Biochemist: The target is a bacterial acylphosphatase: MKKRVHVFYSGRVQGVGFRMMAEETAHTLGVVGWVKNLRDRRVELVAEGEDGTLREFLDALHAGAMKNFIQQVEVSWSNASDTFNEFEIRYS

The starting binder is a nanobody, numbered sequentially along its chain: EVQLVESGGGLVQAGGSLRLSCVASGITISTLIMAWYRQPPGNERDWVATIGRRGPEYADSVKGRFTVSRDNAKNTLYLQMNSLEPEDTATYYCWDITNDIWGQGTLVTVSS

Modelled complex:
């Protein structure tokens, strides 16, 4: 069953290559959605895929090279909207 | 075994240019996610640039001045740094993100 995860990252998460890492990780695992920097210095991420794949995506992103930059993670799960074709970095 | 060796650092005047090299051994870098990071004196390690399958991405502070590229025949990652500023002074590290392997770094000092 396809799911959606909506994530907010706090910490030193902007200006450290986090969005690029999320995009490459999503590409590797076949996850679709987007990631962007927020004006309040957080990073917002939306991802869709099979439940197990999304959990693998989050595990890889949180346990990987960026782990020491992340201080807080807020995660919300829901059903997939099925509206995404790719994973993209959004700007401003 | 996998190794990344950076070189090309040194002392350069503001406004000058420098090209850093990162020679890889034990892996083929052509399909890997590779990055440059830098650590200014007394500060944390900052992202500079990443290069993946779809090409490069840059930190805002270096965009337009720095170019990352790779030479697959030499298994080498490059960072071309132009219009250097004193704020670019740092130890520059090459990083194989896929395998979580770092080089030992090369020092760049930009004098005003």
């Amino acid at each position: 069953m396809k799911k959606r995860v909506h994530v907010f990252y706090s910490g030193r998460v902007q200006g450290v290559g986090f969005r690029m890492m999320a995009e490459e990780t999503a590409h590797t695992l076949g996850v679709v959605g987007w990631v962007k920097n927020l004006r309040d210095r957080r990073v917002e991420l939306v991802a869709e895929g099979e439940d197990g794949t999304l959990r693998e995506f989050l595990d890889a992103l949180h346990a990987g090279a960026m782990k020491n930059f992340i201080q807080q993670v807020e995660v919300s799960w829901s059903n997939a909207s099925d509206t995404f074709n790719e994973f993209e970095i959004r700007y401003s | 075994e996998v190794q990344l060796v950076e070189s090309g650092g040194g002392l350069v005047q503001a406004g000058g240019s420098l090209r850093l090299s990162c020679v890889a051994s034990g892996i083929t870098i052509s399909t890997l996610i590779m990055a440059w990071y830098r650590q200014p004196p007394g500060n944390e390690r900052d992202w500079v640039a990443t290069i993946g399958r779809r090409g490069p991405e840059y930190a805002d502070s270096v965009k337009g001045r720095f170019t990352v590229s790779r030479d697959n025949a030499k298994n080498t990652l490059y960072l071309q740094m132009n219009s250097l500023e004193p704020e670019d002074t740092a130890t520059y590290y090459c990083w194989d993100i896929t395998n979580d392997i770092w080089g030992q770094g090369t020092l760049v000092t930009v004098s005003s």

Where does it sit?

Structural biologist: Its CDRs meet a target helix carrying Met20, Met21, Glu23, Glu24 and His27, with CDR3 also reaching Ala65. Its framework lies against the target loop from Arg12 to Gly17. Every structure and binding outcome here is computed, not measured.

Biochemist: What does Ile33Thr in CDR1 do to binding strength?

Structural biologist: Ile33 rests against the target's Glu24. Predicted binding strength decreases, and no reliable pose emerges. Threonine is smaller and more polar, so it may supply too little nonpolar surface.

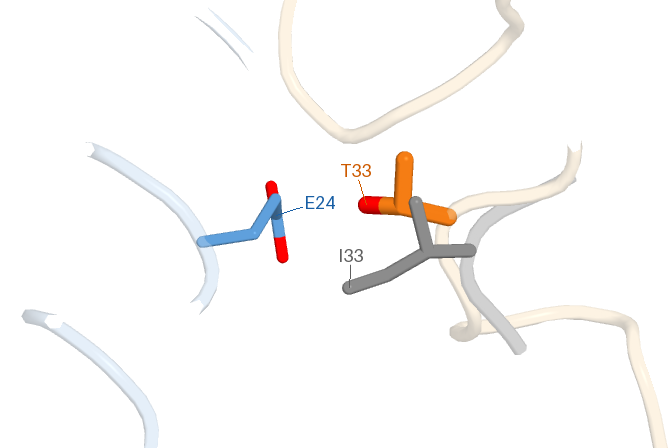
Ile33Thr beside Glu24, with the old side chain gray, the new one orange and target residues blue. Here and below, any dashes link polar atoms that lie close in one sampled model; the text goes by what most predictions agree on, which may be fewer bonds.

Biochemist: Glu57 in CDR2 touches the target's Met20 and hydrogen-bonds to its Tyr91. Can I order Glu57Gln without worrying about losing binding?

Structural biologist: No, binding is predicted to drop. The candidate has no trustworthy placement, leaving it unclear why such a conservative swap matters.

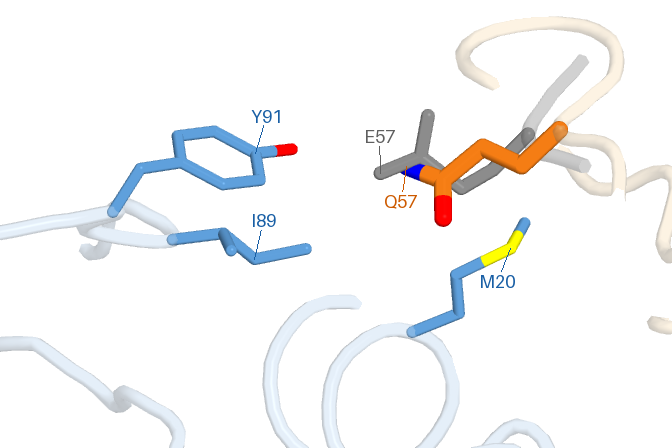
Glu57Gln with the target's Met20, Ile89 and Tyr91.

Biochemist: How would Ile33Pro change engagement with the target?

Structural biologist: It replaces the same isoleucine against the target's Glu24, and modelled engagement weakens. There is no dependable pose; proline may reach too little or distort the backbone.

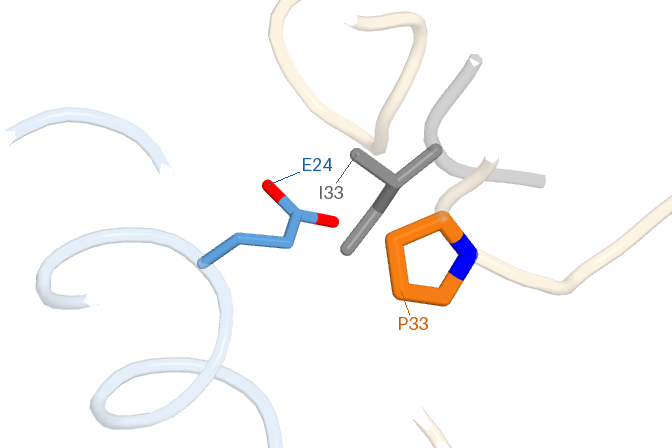
Ile33Pro near the target's Glu24.

Biochemist: What is the impact of Ile33Leu with Thr50Ile?

Structural biologist: Ile33 meets the target's Glu24, and Thr50 in CDR2 its Met20. Predicted strength is about the same. Leu33 now lies against Met20 and Met21 instead, while Ile50 touches Gly17 and Met20. These nonpolar contacts bring no net gain, so neither mutation is kept.

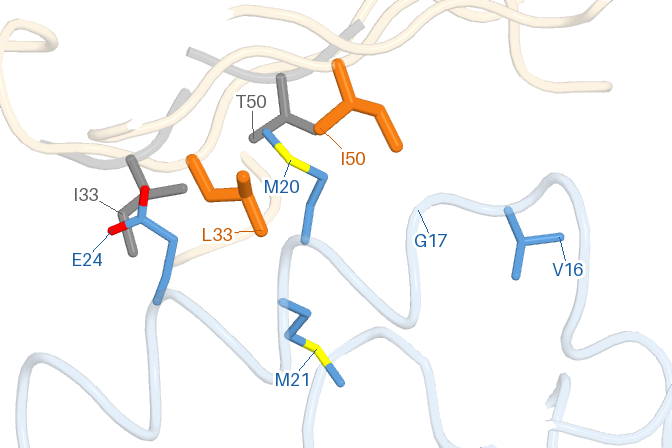
Ile33Leu and Thr50Ile with the target's Gly17, Met20, Met21 and Glu24.

Biochemist: Can I safely order Ile33Val, Arg54Pro and Glu57Leu together? The original residues touch the target's Glu24, Glu23 and Met20 respectively, and Arg54's contact includes a salt bridge.

Structural biologist: No, expect binding to drop. The complex cannot be placed with confidence. Losing the salt bridge is one plausible cause, but the mutations can't be separated.

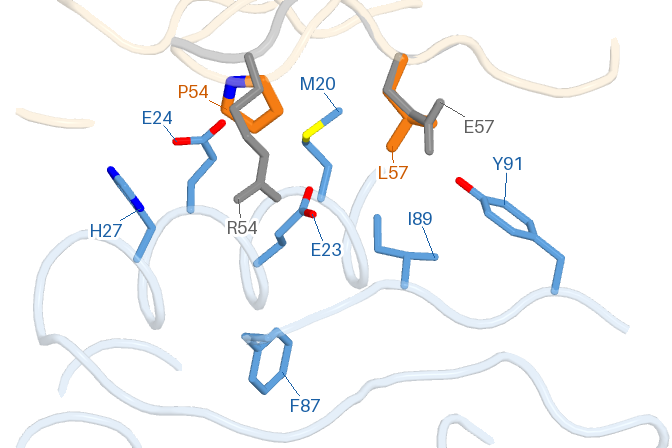
Arg54Pro and Glu57Leu laid onto the earlier design's pose, near the target's Met20, Glu23 and Tyr91.

Biochemist: How would Trp95Tyr, Ile97Phe and Asp100Arg in CDR3 change engagement?

Structural biologist: Trp95 lies on the target's Ala65 and Ile97 on its Met21, while Asp100 has no consistent partner. Predicted engagement strengthens, making this the running best. The pose shifts: Tyr95 contacts Gly64 and Ala65 and hydrogen-bonds to Ala65's backbone, Phe97 keeps Met21, and Arg100 reaches Ala63 and Gly64. The binder's Trp102 also meets Ala65, though its Glu57 lets go of the target's Tyr91. A fuller grip on the Ala63 to Ala65 loop probably helps, but the credit is shared.

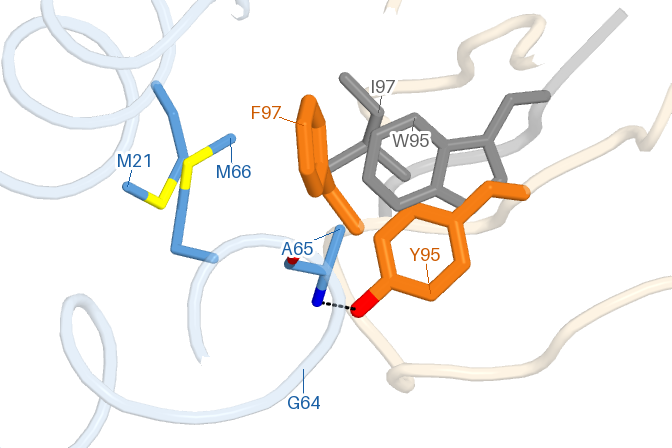
Trp95Tyr and Ile97Phe with the target's Met21, Gly64, Ala65 and Met66.

Biochemist: On that background, what do Arg53Lys and Arg100Ala do to binding strength?

Structural biologist: Arg53 in CDR2 hydrogen-bonds to the target's Glu24 and His27 and forms a salt bridge with Glu24; Arg100 lies along its Ala63 and Gly64. Computed strength decreases, with no convincing pose. Alanine cannot reach as arginine does, which may matter, though the lysine could contribute too.

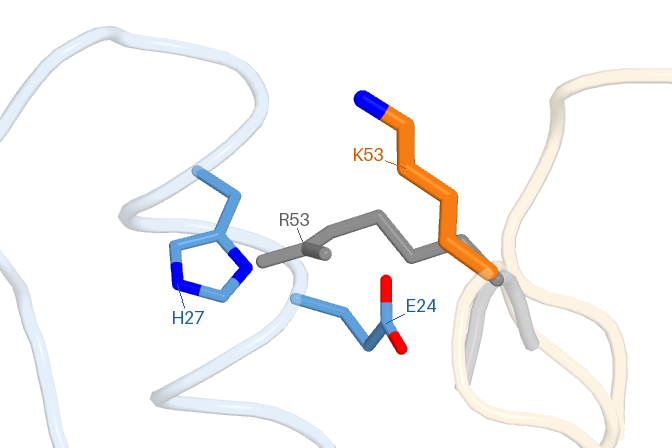
Arg53Lys near the target's Glu24 and His27.

Biochemist: Pro56 in CDR2 has no lasting target contact. Can I order Pro56Thr without losing binding?

Structural biologist: Yes, predicted binding holds steady. Thr56 only grazes the target's Met20, and nearby contacts reshuffle. The position seems peripheral, and the running best keeps proline.

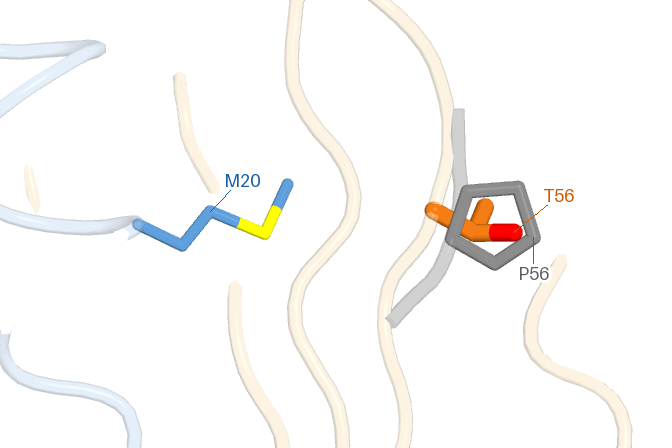
Pro56Thr beside the target's Met20.

Biochemist: How would Thr50Met with Glu57Trp change engagement?

Structural biologist: Both original residues lean on the target's Met20. Modelled engagement strengthens, and this becomes the running best. Met50 spans Gly17, Met20 and Met21, while Trp57 covers Met20 and Glu24. The binder's Arg54 also picks up the target's His27 as Arg53 loses its hydrogen bond there. Larger nonpolar side chains plausibly bury Met20 better, though this candidate doesn't separate their effects.

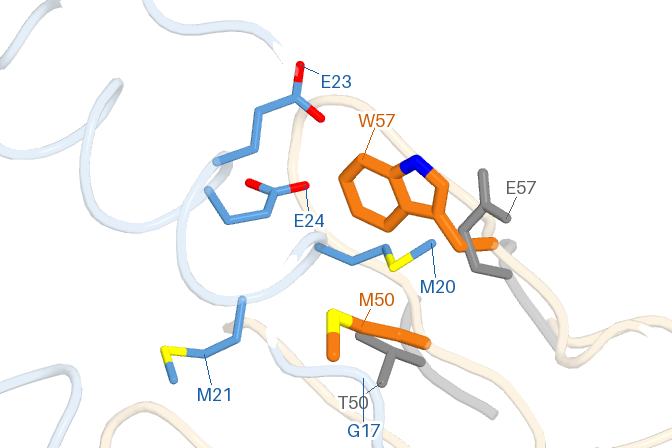
Thr50Met and Glu57Trp with the target's Gly17, Met20, Met21 and Glu24.

Biochemist: What is the impact of Phe97Ile with Arg100Trp?

Structural biologist: Phe97 now bridges the target's Met21 and Met66, and Arg100 lies along its Ala63 and Gly64. Predicted strength falls sharply. Ile97 holds only Met21, and Trp100 meets Ala60 and Ala63, leaving Gly64. Some CDR2 hydrogen bonds disappear too. Uncovering Met66 and altering the fit along that loop may both cost.

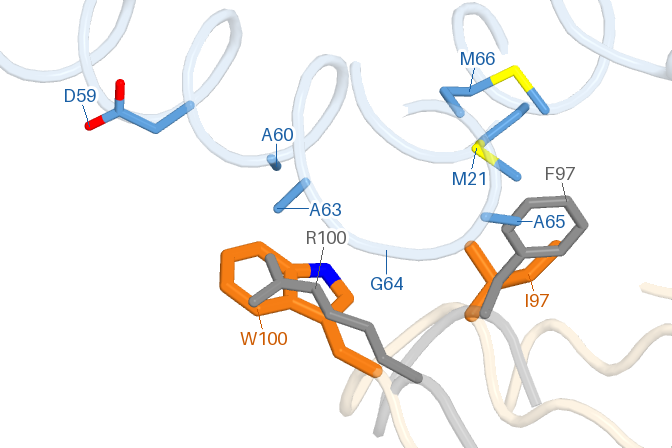
Phe97Ile and Arg100Trp with the target's Met21, Ala60, Ala63, Gly64 and Met66.

Biochemist: Arg53 now has just a backbone hydrogen bond to the target's Glu24. Can I order Arg53Pro without worry?

Structural biologist: Yes, binding is expected to hold, though the mutation isn't adopted. Pro53 merely brushes Glu24, and the binder's Gly55 loses its backbone hydrogen bond to that residue. Those bonds apparently contribute little here.

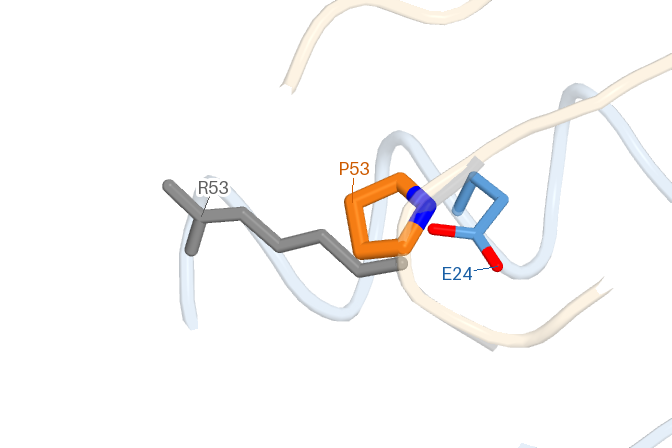
Arg53Pro beside the target's Glu24.

Biochemist: How would Tyr95Phe, Phe97Ile and Arg100Gly change engagement?

Structural biologist: Tyr95 hydrogen-bonds to the target's Ala65 backbone, Phe97 touches its Met21 and Met66, and Arg100 its Ala63 and Gly64. Predicted engagement weakens. Phe95, lacking the hydroxyl, only skims Gly64 and Ala65; Ile97 loses Met66; Gly100 has no stable contact. CDR3's hold seems to loosen throughout, so no single mutation takes the blame.

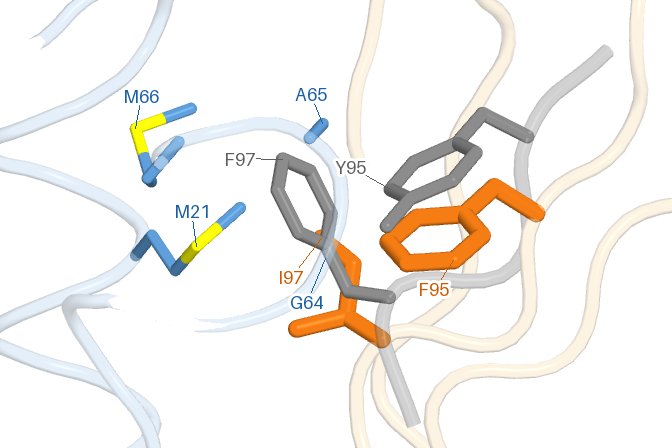
Tyr95Phe and Phe97Ile with the target's Met21, Gly64, Ala65 and Met66.

Biochemist: What do Ile33Asn, Tyr95Met and Phe97Trp do to binding strength?

Structural biologist: Ile33 sits on the target's Glu24, Tyr95 bonds to its Ala65, and Phe97 spans its two methionines, Met21 and Met66. Computed strength decreases. Asn33 still meets Glu24, Trp97 keeps both methionines, and Met95 touches Gly64 and Ala65 without the hydrogen bond. That missing bond, or the polarity at position 33, could be responsible.

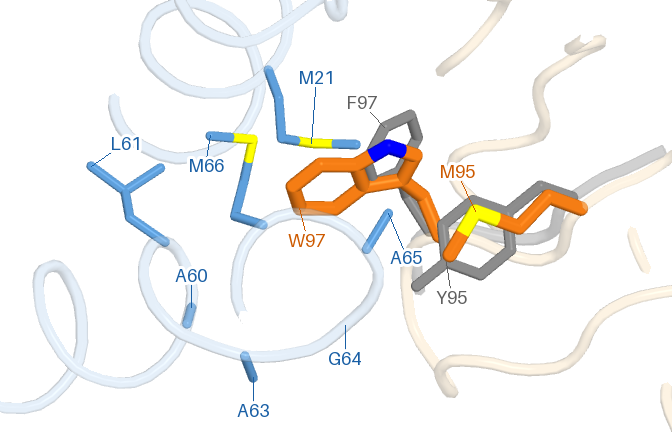
Tyr95Met and Phe97Trp with the target's Met21, Gly64, Ala65 and Met66.

Biochemist: Trp57 covers the target's Met20 and Glu24. Can I order Trp57Ile without losing binding?

Structural biologist: No, predicted binding drops. Ile57 retains only Met20. The binder's Arg53 and Phe97 gain contacts, but in its framework Tyr37 loses a hydrogen bond to the target's Val16 backbone and Trp47 leaves Met20. This lone mutation suggests that the broad ring matters, beyond simply being hydrophobic.

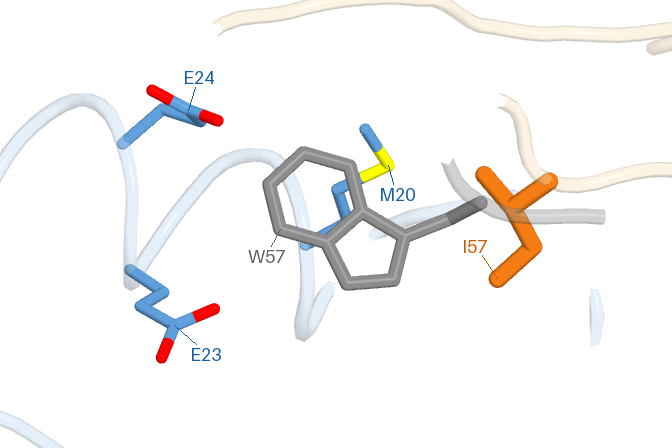
Trp57Ile with the target's Met20, Glu23 and Glu24.

Biochemist: How would Ile33Leu alone change engagement?

Structural biologist: Ile33 still rests on the target's Glu24. Predicted engagement strengthens, giving a new running best. Leu33 keeps Glu24 and adds Met21, which the binder's Met50 gives up, and the hydrogen bond to the target's His27 passes from Arg54 to Arg53. Leucine branches farther from the backbone, which may fit this helix better. It brought no predicted gain earlier alongside Thr50Ile, so its neighbors probably matter.

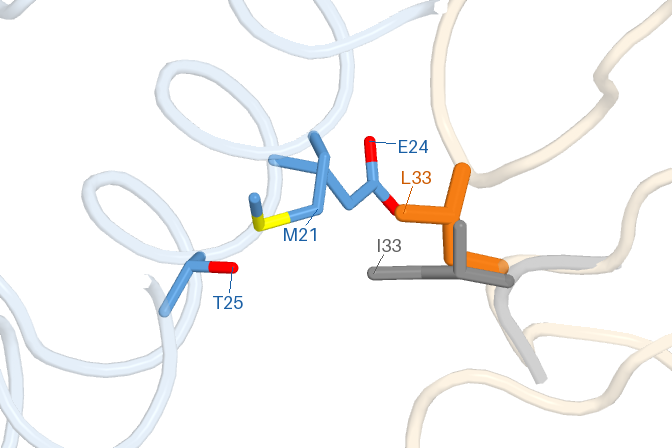
Ile33Leu with the target's Met21, Glu24 and Thr25.

Biochemist: What is the impact of Arg54Gly with Phe97Leu?

Structural biologist: Arg54 lies against the target's Glu23 and His27, forming a salt bridge with Glu23, and Phe97 spans its Met21 and Met66. Modelled strength decreases greatly. Gly54 offers only a backbone hydrogen bond to Glu24, and Leu97 touches only Met21. Losing both the charge pair and the cover over Met66 is the likely cause.

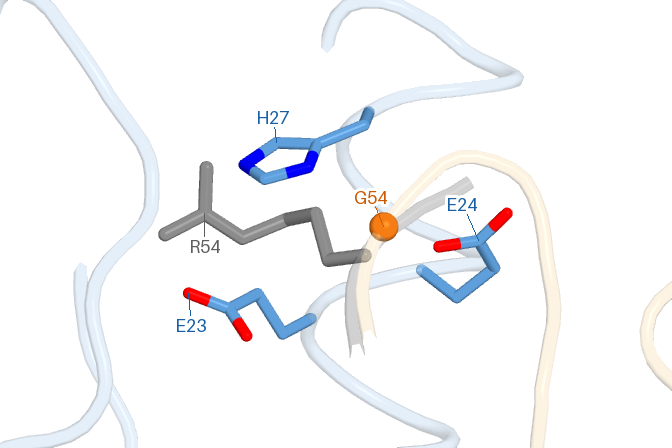
Arg54Gly with the target's Glu23, Glu24 and His27.

Biochemist: Can I safely order Gly52Pro with Arg54Leu? Gly52 hardly touches the target's Glu24, while Arg54 engages its Glu23 and His27.

Structural biologist: No, predicted binding drops steeply. Pro52 settles against Glu24, but Leu54 finds no lasting partner. The lost salt bridge is again a suspect, although proline may also strain CDR2.

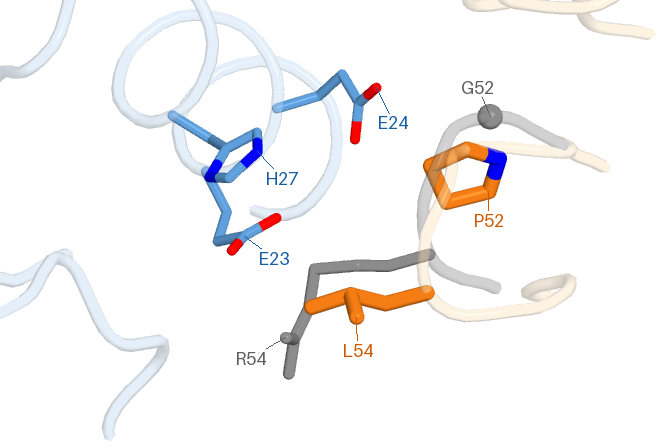
Gly52Pro and Arg54Leu with the target's Glu23, Glu24 and His27.

Biochemist: Which design comes out best overall?

Structural biologist: The one carrying Ile33Leu, Thr50Met, Glu57Trp, Trp95Tyr, Ile97Phe and Asp100Arg: EVQLVESGGGLVQAGGSLRLSCVASGITISTLLMAWYRQPPGNERDWVAMIGRRGPWYADSVKGRFTVSRDNAKNTLYLQMNSLEPEDTATYYCYDFTNRIWGQGTLVTVSS

It is predicted to bind far better than the starting nanobody, with moderate confidence in the interface.

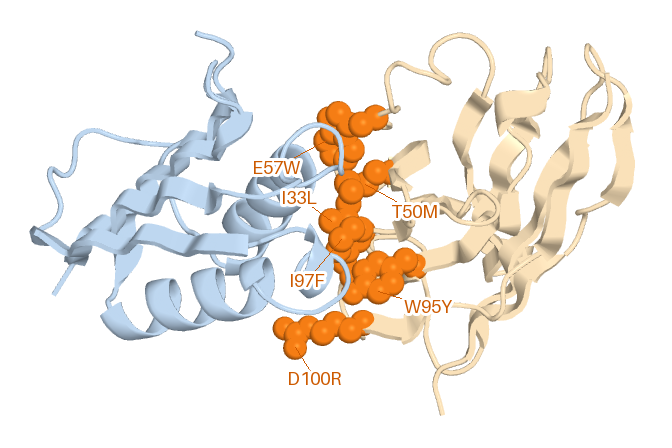
The whole final complex, with the target pale blue, the binder pale orange and side chains that differ from the start as orange spheres.

Biochemist: So what does this target want from a binder?

Structural biologist: The predictions favor generous nonpolar cover over the target's Met20, Met21 and Met66: leucine at binder position 33, methionine at 50, tryptophan at 57 and phenylalanine at 97. They favor Arg54 opposite the target's Glu23, Tyr95 bonding to its Ala65 backbone, and Arg100 along its Ala63 and Gly64. Most of these preferences rest on combined mutations; Leu33 and Trp57 have support from single changes.

In the framework, the binder's Glu44 and Asp46 pair with the target's Arg12, and its Tyr37 and Trp47 hold the target's Val16, though none was varied. Binder positions 53 and 56 each tolerate a substitution. The predictions argue against small or polar residues at 33, shrinking Trp57, aliphatic replacements for Phe97, and combinations that remove Arg54, Arg100 or the hydroxyl of Tyr95.